# Minibinder design against dTDP-4-dehydrorhamnose 3,5-epimerase

The target is dTDP-4-dehydrorhamnose 3,5-epimerase from Flavobacteriales.

Target sequence: MELPGIIEGGKHSDDRGNLFFNRNFDASEIKRIYFIENKDIHFVRGWTGHKIEQRWFTASHGSFIIKLVTLEDFEKSKKEPQIFEFELNSKKLDIIHIPKGYATAIQSKETDSKLLVMADYRLGEINDDYRYPLDYFENL

Starting binder sequence: MTLFAQRPEYAKEQDFAAMEQLLVDFERNGGDPEELAEAQRIYRAYLRQDAADRANGLMDPELRQ

Structure prediction before any mutation:
Amino acid sequence: MELPGIIEGGKHSDDRGNLFFNRNFDASEIKRIYFIENKDIHFVRGWTGHKIEQRWFTASHGSFIIKLVTLEDFEKSKKEPQIFEFELNSKKLDIIHIPKGYATAIQSKETDSKLLVMADYRLGEINDDYRYPLDYFENL
Amino acid sequence: MTLFAQRPEYAKEQDFAAMEQLLVDFERNGGDPEELAEAQRIYRAYLRQDAADRANGLMDPELRQ
């Protein structure tokens, strides 16, 4: 199973302002985008996952904690699943790659945080949405 | 391991009657009490998610992202 990871970006500043860029990201696969803003820093949005679709997250504003658990761990009902955790900020256009087969939980670390989500399938193109309650695992 | 991991379609389709019957049958067949308690906890978690979805008008899967 492919591991999630950070695609590291950059920032350039000069008299014109800022350029946020990512030389390591190929946008040619992207077919859909949307933004998420949580109610507050205490709210956790999840668990949401896909078995076929991939997602890429980047913070346009503020910062986030992103947790991932494989859909396999939900389906096998593991008591203590492996949790992948990433901190994501908006300082230099870092992008988290979320491979197929992962569910995510999204929490804002500061007010006015906004998350850009990119995905490689069009809305409604496939029936590939999997949700689990946030308290599905006892210890999370 | 929970019972619903073996029948994920029941939870995905929100077939709470089938989920409840699975719990009843498991207990009747002498299933492990600790496993039953965990399955009951998860059943209640799905019920809470469903109630929240209804309260928030989340019928369209796109809105559940």

All structures and effects here are computed rather than measured, with each outcome drawn from a comparison of predicted interfaces.

## Trial 1: K12M and R64D

Replacing the binder's K12 with methionine and R64 with aspartate is predicted to be damaging. K12, in helix 1, only grazes target D129 and Y130, while R64, in the C-terminal loop, lies against target R131 despite their shared positive charge. Aspartate might seem a better partner, but the variant cannot be placed reliably, so contacts do not explain the loss. The starting sequence remains the working design.

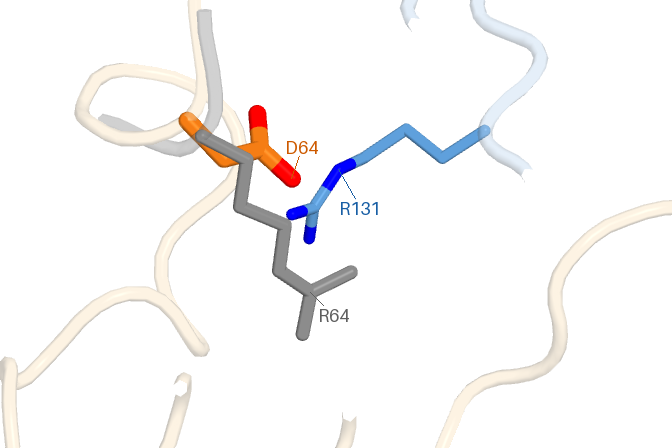
R64D beside target R131, with the old side chain gray, the new one orange and target residues blue. Each close-up shows one of several predicted models, with close polar atoms joined by dashes; the description keeps to bonds found in a majority of the models.

## Trial 2: K12H and Q49M

With K12H and Q49M, the design is more likely to bind, by the model. H12 rests against target Y130, which the lysine scarcely reaches. In helix 3, M49 keeps the glutamine's contacts with target R131 and P133 and adds Y132, plausibly because a flexible, nonpolar side chain suits the tyrosine and proline rings. Either replacement could supply the gain, and both enter the working design.

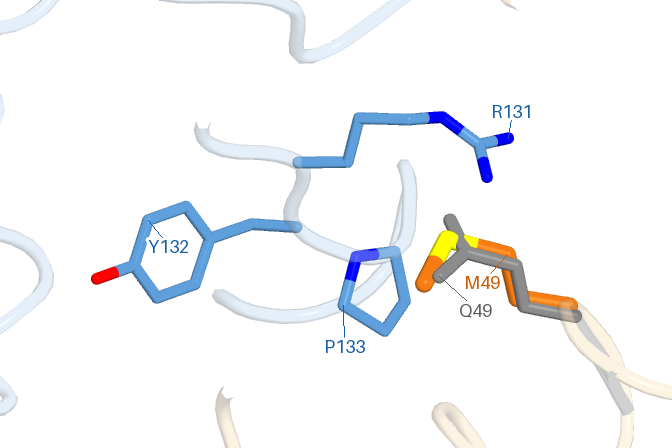
Q49M with target R131, Y132 and P133.

## Trial 3: R41I

R41I is predicted to be very harmful. From helix 3, the binder's R41 hydrogen-bonds to the backbone of target D135 and Y136 and lies along E138. An isoleucine side chain cannot make those bonds, a likely reason that the variant has no dependable placement on the target. R41 stays.

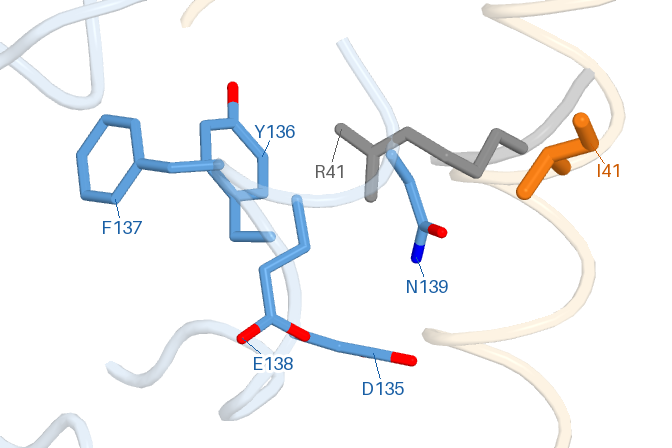
R41I beside the target stretch from D135 to N139.

## Trial 4: D53P, E62A and R64F

Together, D53P, E62A and R64F make binding less likely in the model. The original residues provide, respectively, a salt bridge to target R131, packing against L123 and packing against R131. None of the new ones holds a lasting contact, and binder Q65 also loses its hydrogen bonds to target Y34 and D129. Proline may disturb helix 3 and the loop beyond, though its share cannot be separated. All three are dropped.

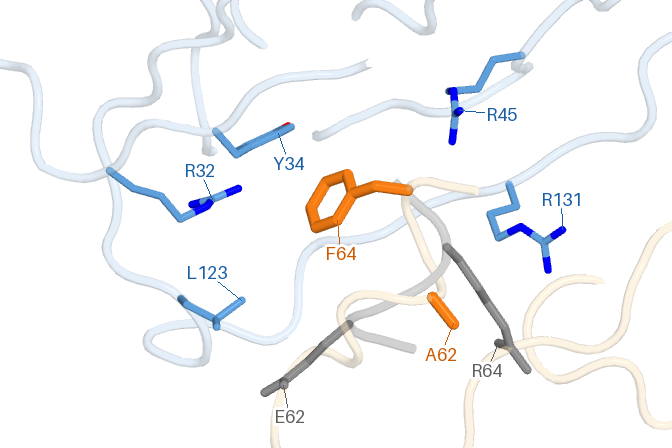
R64F and E62A with target R32, Y34, R45, L123 and R131.

## Trial 5: P8N

The replacement P8N, in helix 1, is predicted to be advantageous. Proline has no consistent target partner, whereas asparagine hydrogen-bonds to the backbone of target F74 and both bonds to and rests against Y136. Its binder neighbours join in: F4 meets target S77, and R7 bonds to S77 and Y136. The amide probably anchors this part of the helix, and removing proline may also help it fold. N8 is carried forward.

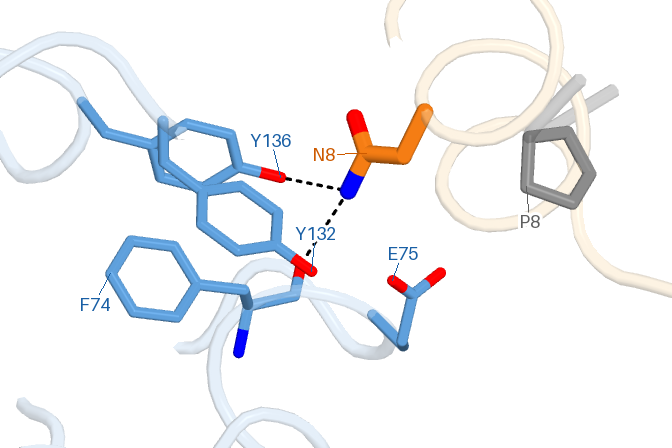
P8N among target F74, E75, Y132 and Y136.

## Trial 6: F4A, A45S and Y46F

The combination of F4A, A45S and Y46F is predicted to be helpful. In helix 3, S45 stays against target P133 and adds a hydrogen bond to D135. F46 retains the tyrosine's packing with target Y132, P133 and Y136, suggesting that the hydroxyl is dispensable.

In helix 1, position 4 moves from target S77 to E75, which binder A5 now also touches. Binder N8 gains contact with target Y132, and R7 gives up its bond to S77. Binder E38 also no longer sits close to the like-charged target E138. No single replacement can be credited, and all three join the working design.

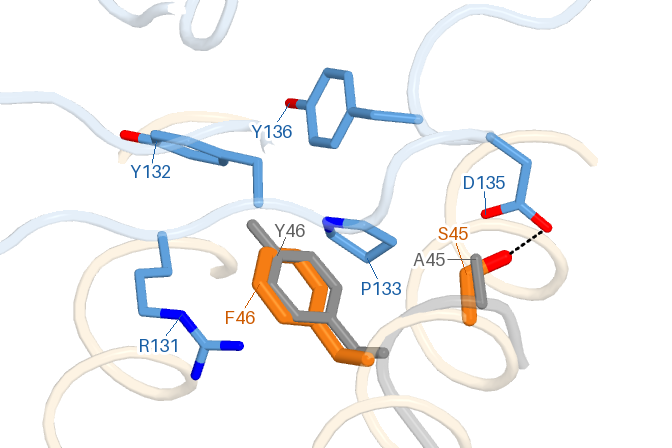
Y46F and A45S with target R131, Y132, P133, D135 and Y136.

## Trial 7: E38D, S45A and R64K

E38D, S45A and R64K are predicted to be tolerated, with essentially no net change. D38, in helix 3, puts a negative charge near target E138, A45 lacks the serine's bond to target D135, and K64 preserves the positive charge beside target R131. The serine's hydrogen bond therefore seems inessential when the residue stays small. The working design is unchanged.

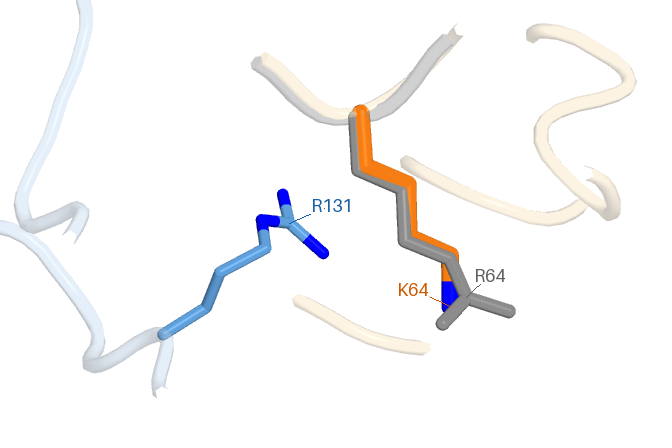
R64K next to target R131.

## Trial 8: R7K, I42K and D53E

A design carrying R7K, I42K and D53E is far less likely to bind, by the model. R7 bonds to and lies against target Y136, whereas K7 finds no regular partner. K42 keeps the isoleucine's contact with target Y136 and adds a bond to S77, and E53 preserves the salt bridge to target R131. The binder shifts, however, and its N8 no longer packs against target Y132 and Y136. A weaker hold around Y136 may be responsible. None is kept.

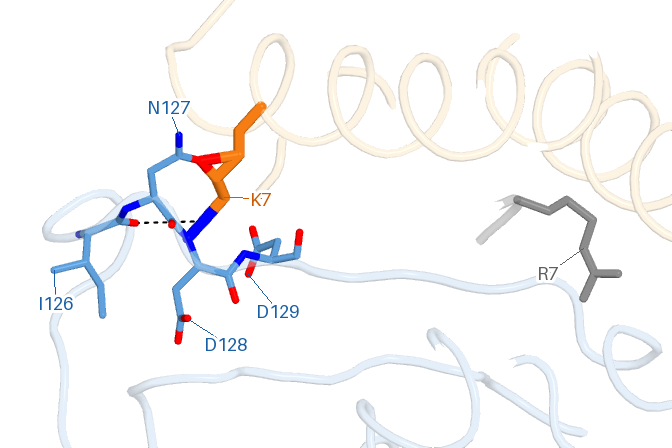
R7K, with the old binder overlaid on the new pose, and target I126, N127, D128 and D129.

## Trial 9: R41N

On its own, R41N is predicted to be damaging. Asparagine can donate hydrogen bonds but appears too short to reach the backbone of target D135 and Y136, and it makes no sustained contact. A new bond from binder H12 to target Y132 does not make up the difference. The working design keeps R41.

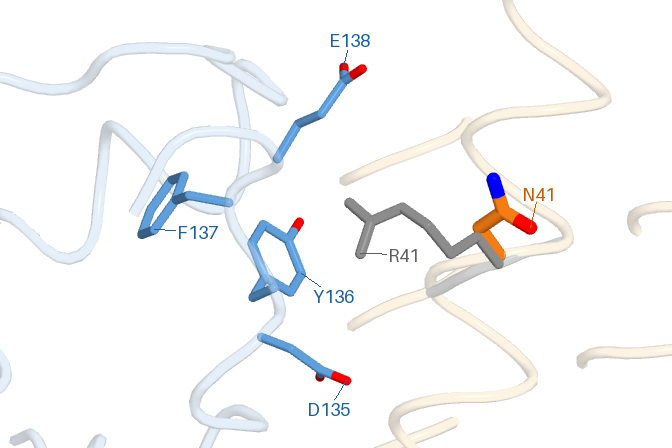
R41N with target D135, Y136, F137 and E138.

## Trial 10: R41Y, I42M and S45N

The model finds binding much less likely after R41Y, I42M and S45N. Y41 bonds to target D135 but lacks the arginine's hold on Y136 and E138. M42 and N45 keep their predecessors' partners, yet binder N8 and F46 lose their packing against target Y136, and binder R48 loses its salt bridge to D135. A new salt bridge from binder E38 to target K79 does not compensate. The new side chains may fit this closely packed patch poorly, and they are discarded.

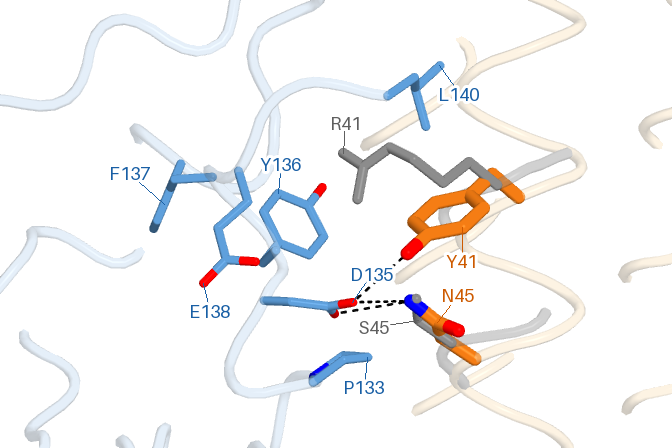
R41Y and S45N near target P133, D135, Y136 and E138.

## Trial 11: A4V, S45M and E62I

A4V, S45M and E62I are predicted to be strongly harmful as a set. V4 touches target S77 as well as E75, and I62 remains against target L123. M45 contacts target P133 and D135 without the serine's hydrogen bond. Meanwhile, binder N8 loses its packing with target Y136, and binder E38 approaches the like-charged E138. Methionine may be too bulky for position 45, although this trial does not isolate it. The working design stands.

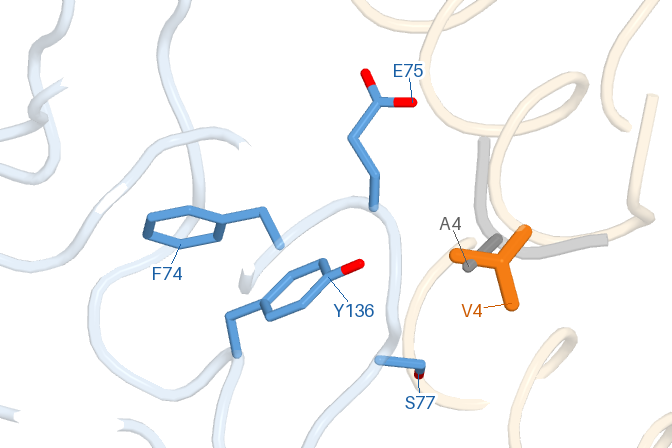
A4V with target F74, E75, S77 and Y136.

## Trial 12: N8D, M49I and R64Q

Introducing N8D, M49I and R64Q lowers the modelled likelihood of binding. D8 keeps the contacts with target Y132 and Y136 but loses the bond to the F74 backbone, presumably because aspartate lacks the amide's donor group. I49 reaches only target P133, giving up R131 and Y132. Q64 removes the like-charge pairing with target R131, but any benefit is outweighed. These replacements are not retained.

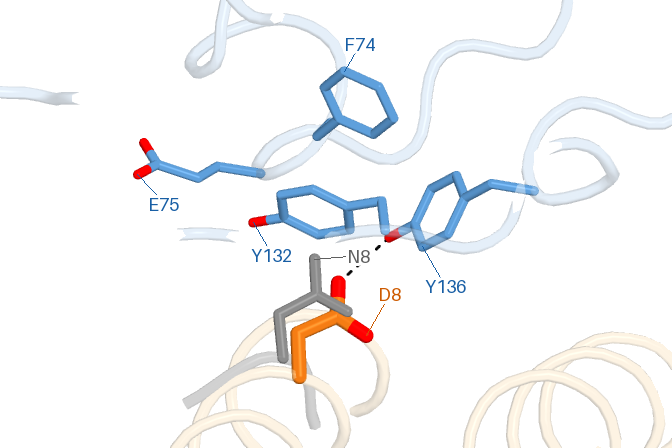
N8D among target F74, E75, Y132 and Y136.

## Trial 13: N8L and P61H

The pair N8L and P61H is predicted to be highly damaging. L8 touches target E75 and Y132 but forfeits the hydrogen bonds to F74 and Y136, and binder R7 loses its own bond to Y136. In the C-terminal loop, H61 bonds to target D129, which proline only brushes. The lost polar network around position 8 seems the likelier cause. Neither replacement is adopted.

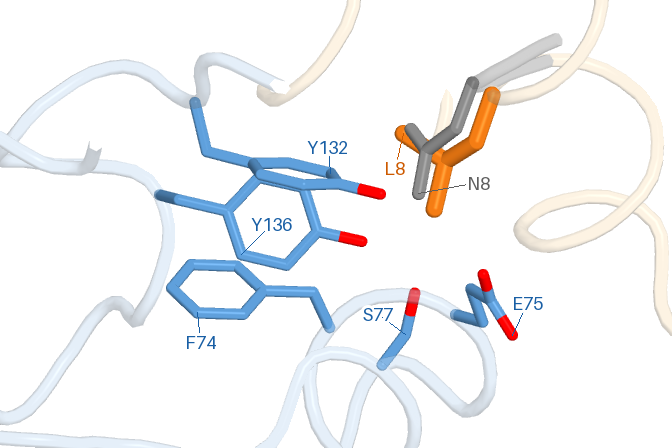
N8L with target F74, E75, S77, Y132 and Y136.

## Trial 14: T2S and E38R

T2S and E38R make the design more likely to bind, according to the model. E38 hardly reaches target K79, while R38 hydrogen-bonds to S77 and to the backbone of S77 and K78, lies against K79 and forms a salt bridge with E138. Near the binder's N-terminus, S2 loses the threonine's bond to the backbone of target E75, and A4 and A5 draw away from E75. The contacts suggest that the long, positive side chain drives the gain, though it is not tested alone. Both enter the working design.

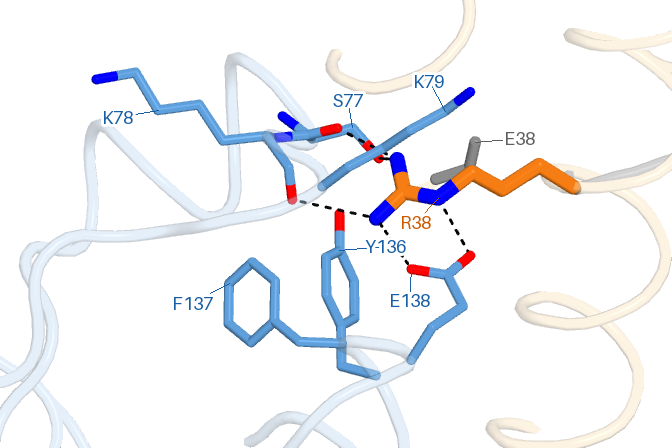
E38R with target S77, K78, K79 and E138.

## Trial 15: S45V and F46H

Predicted binding becomes far less likely with S45V and F46H. In the working design, S45 touches target P133 and bonds to D135, while F46 covers Y132, P133 and Y136. The variant yields no trustworthy complex from which to read new contacts. Branched valine may crowd the site, or histidine may be too polar for the cluster of rings. Both are set aside.

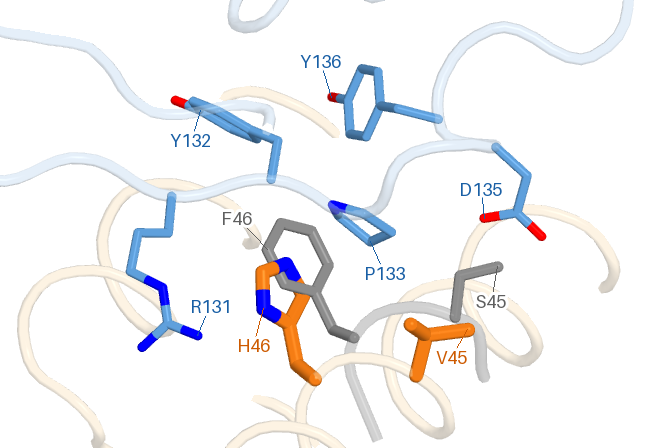
F46H and S45V with target R131, Y132, P133, D135 and Y136.

## Trial 16: A4K and N8V

A4K together with N8V is predicted to be severely damaging. Where alanine makes only glancing contact, K4 lies against target K76 and S77 and bonds to the K76 backbone. V8 retains only the packing with target Y132, losing the bonds to F74 and Y136. As with leucine, a nonpolar residue at position 8 seems to cost more than new contacts elsewhere return. Neither is kept.

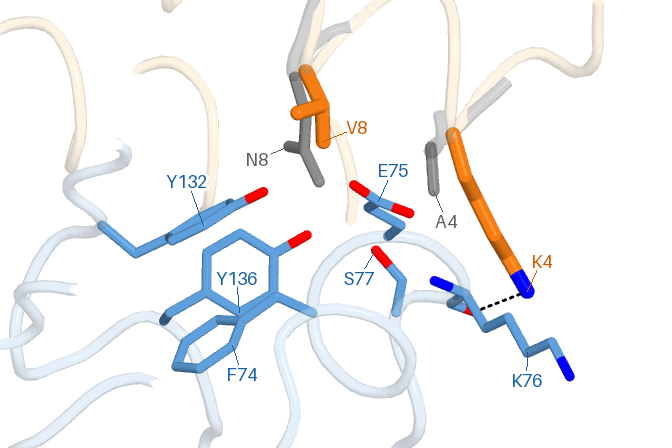
N8V and A4K with target F74, E75, K76, S77, Y132 and Y136.

## Final design

The best design is the working design from trial 14, carrying T2S, F4A, P8N, K12H, E38R, A45S, Y46F and Q49M. By the model, it is far more likely to bind than the starting sequence, and its interface is predicted with confidence.

Final binder sequence: MSLAAQRNEYAHEQDFAAMEQLLVDFERNGGDPEELARAQRIYRSFLRMDAADRANGLMDPELRQ

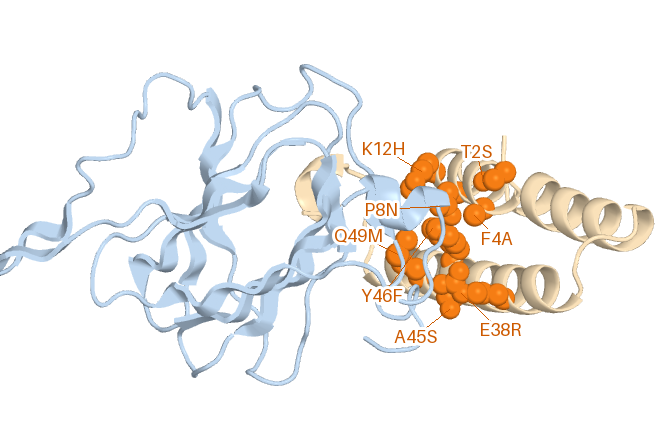
The final complex, with the target pale blue, the binder pale orange and side chains that differ from the start as orange spheres.

## What the target wants from a binder

The predictions favor a binder built around target R131 to E138. Arginine at binder position 41 reaches the backbone of D135 and Y136, asparagine at 8 links F74 to Y136, and arginine at 38 bridges the S77 to K79 loop and E138. The first two are supported by single replacements; the other preferences are inferred from combined changes and contacts.

Nonpolar binder residues I42, F46 and M49 suit the rings of target Y132, P133 and Y136, with a small serine or alanine at position 45. Around them, binder R7 bonds to Y136, H12 rests on Y130, R48 and D53 pair with D135 and R131, and Q65 bonds to Y34 and D129.

The predictions disfavor uncharged residues at binder position 41 and nonpolar or acidic ones at 8. Larger side chains at 45, histidine at 46, lysines at 7 and 42, and proline at 53 also warrant caution, although each appears only alongside other replacements. Extra contacts at the edge do not appear to repay a weakened hold on target Y136.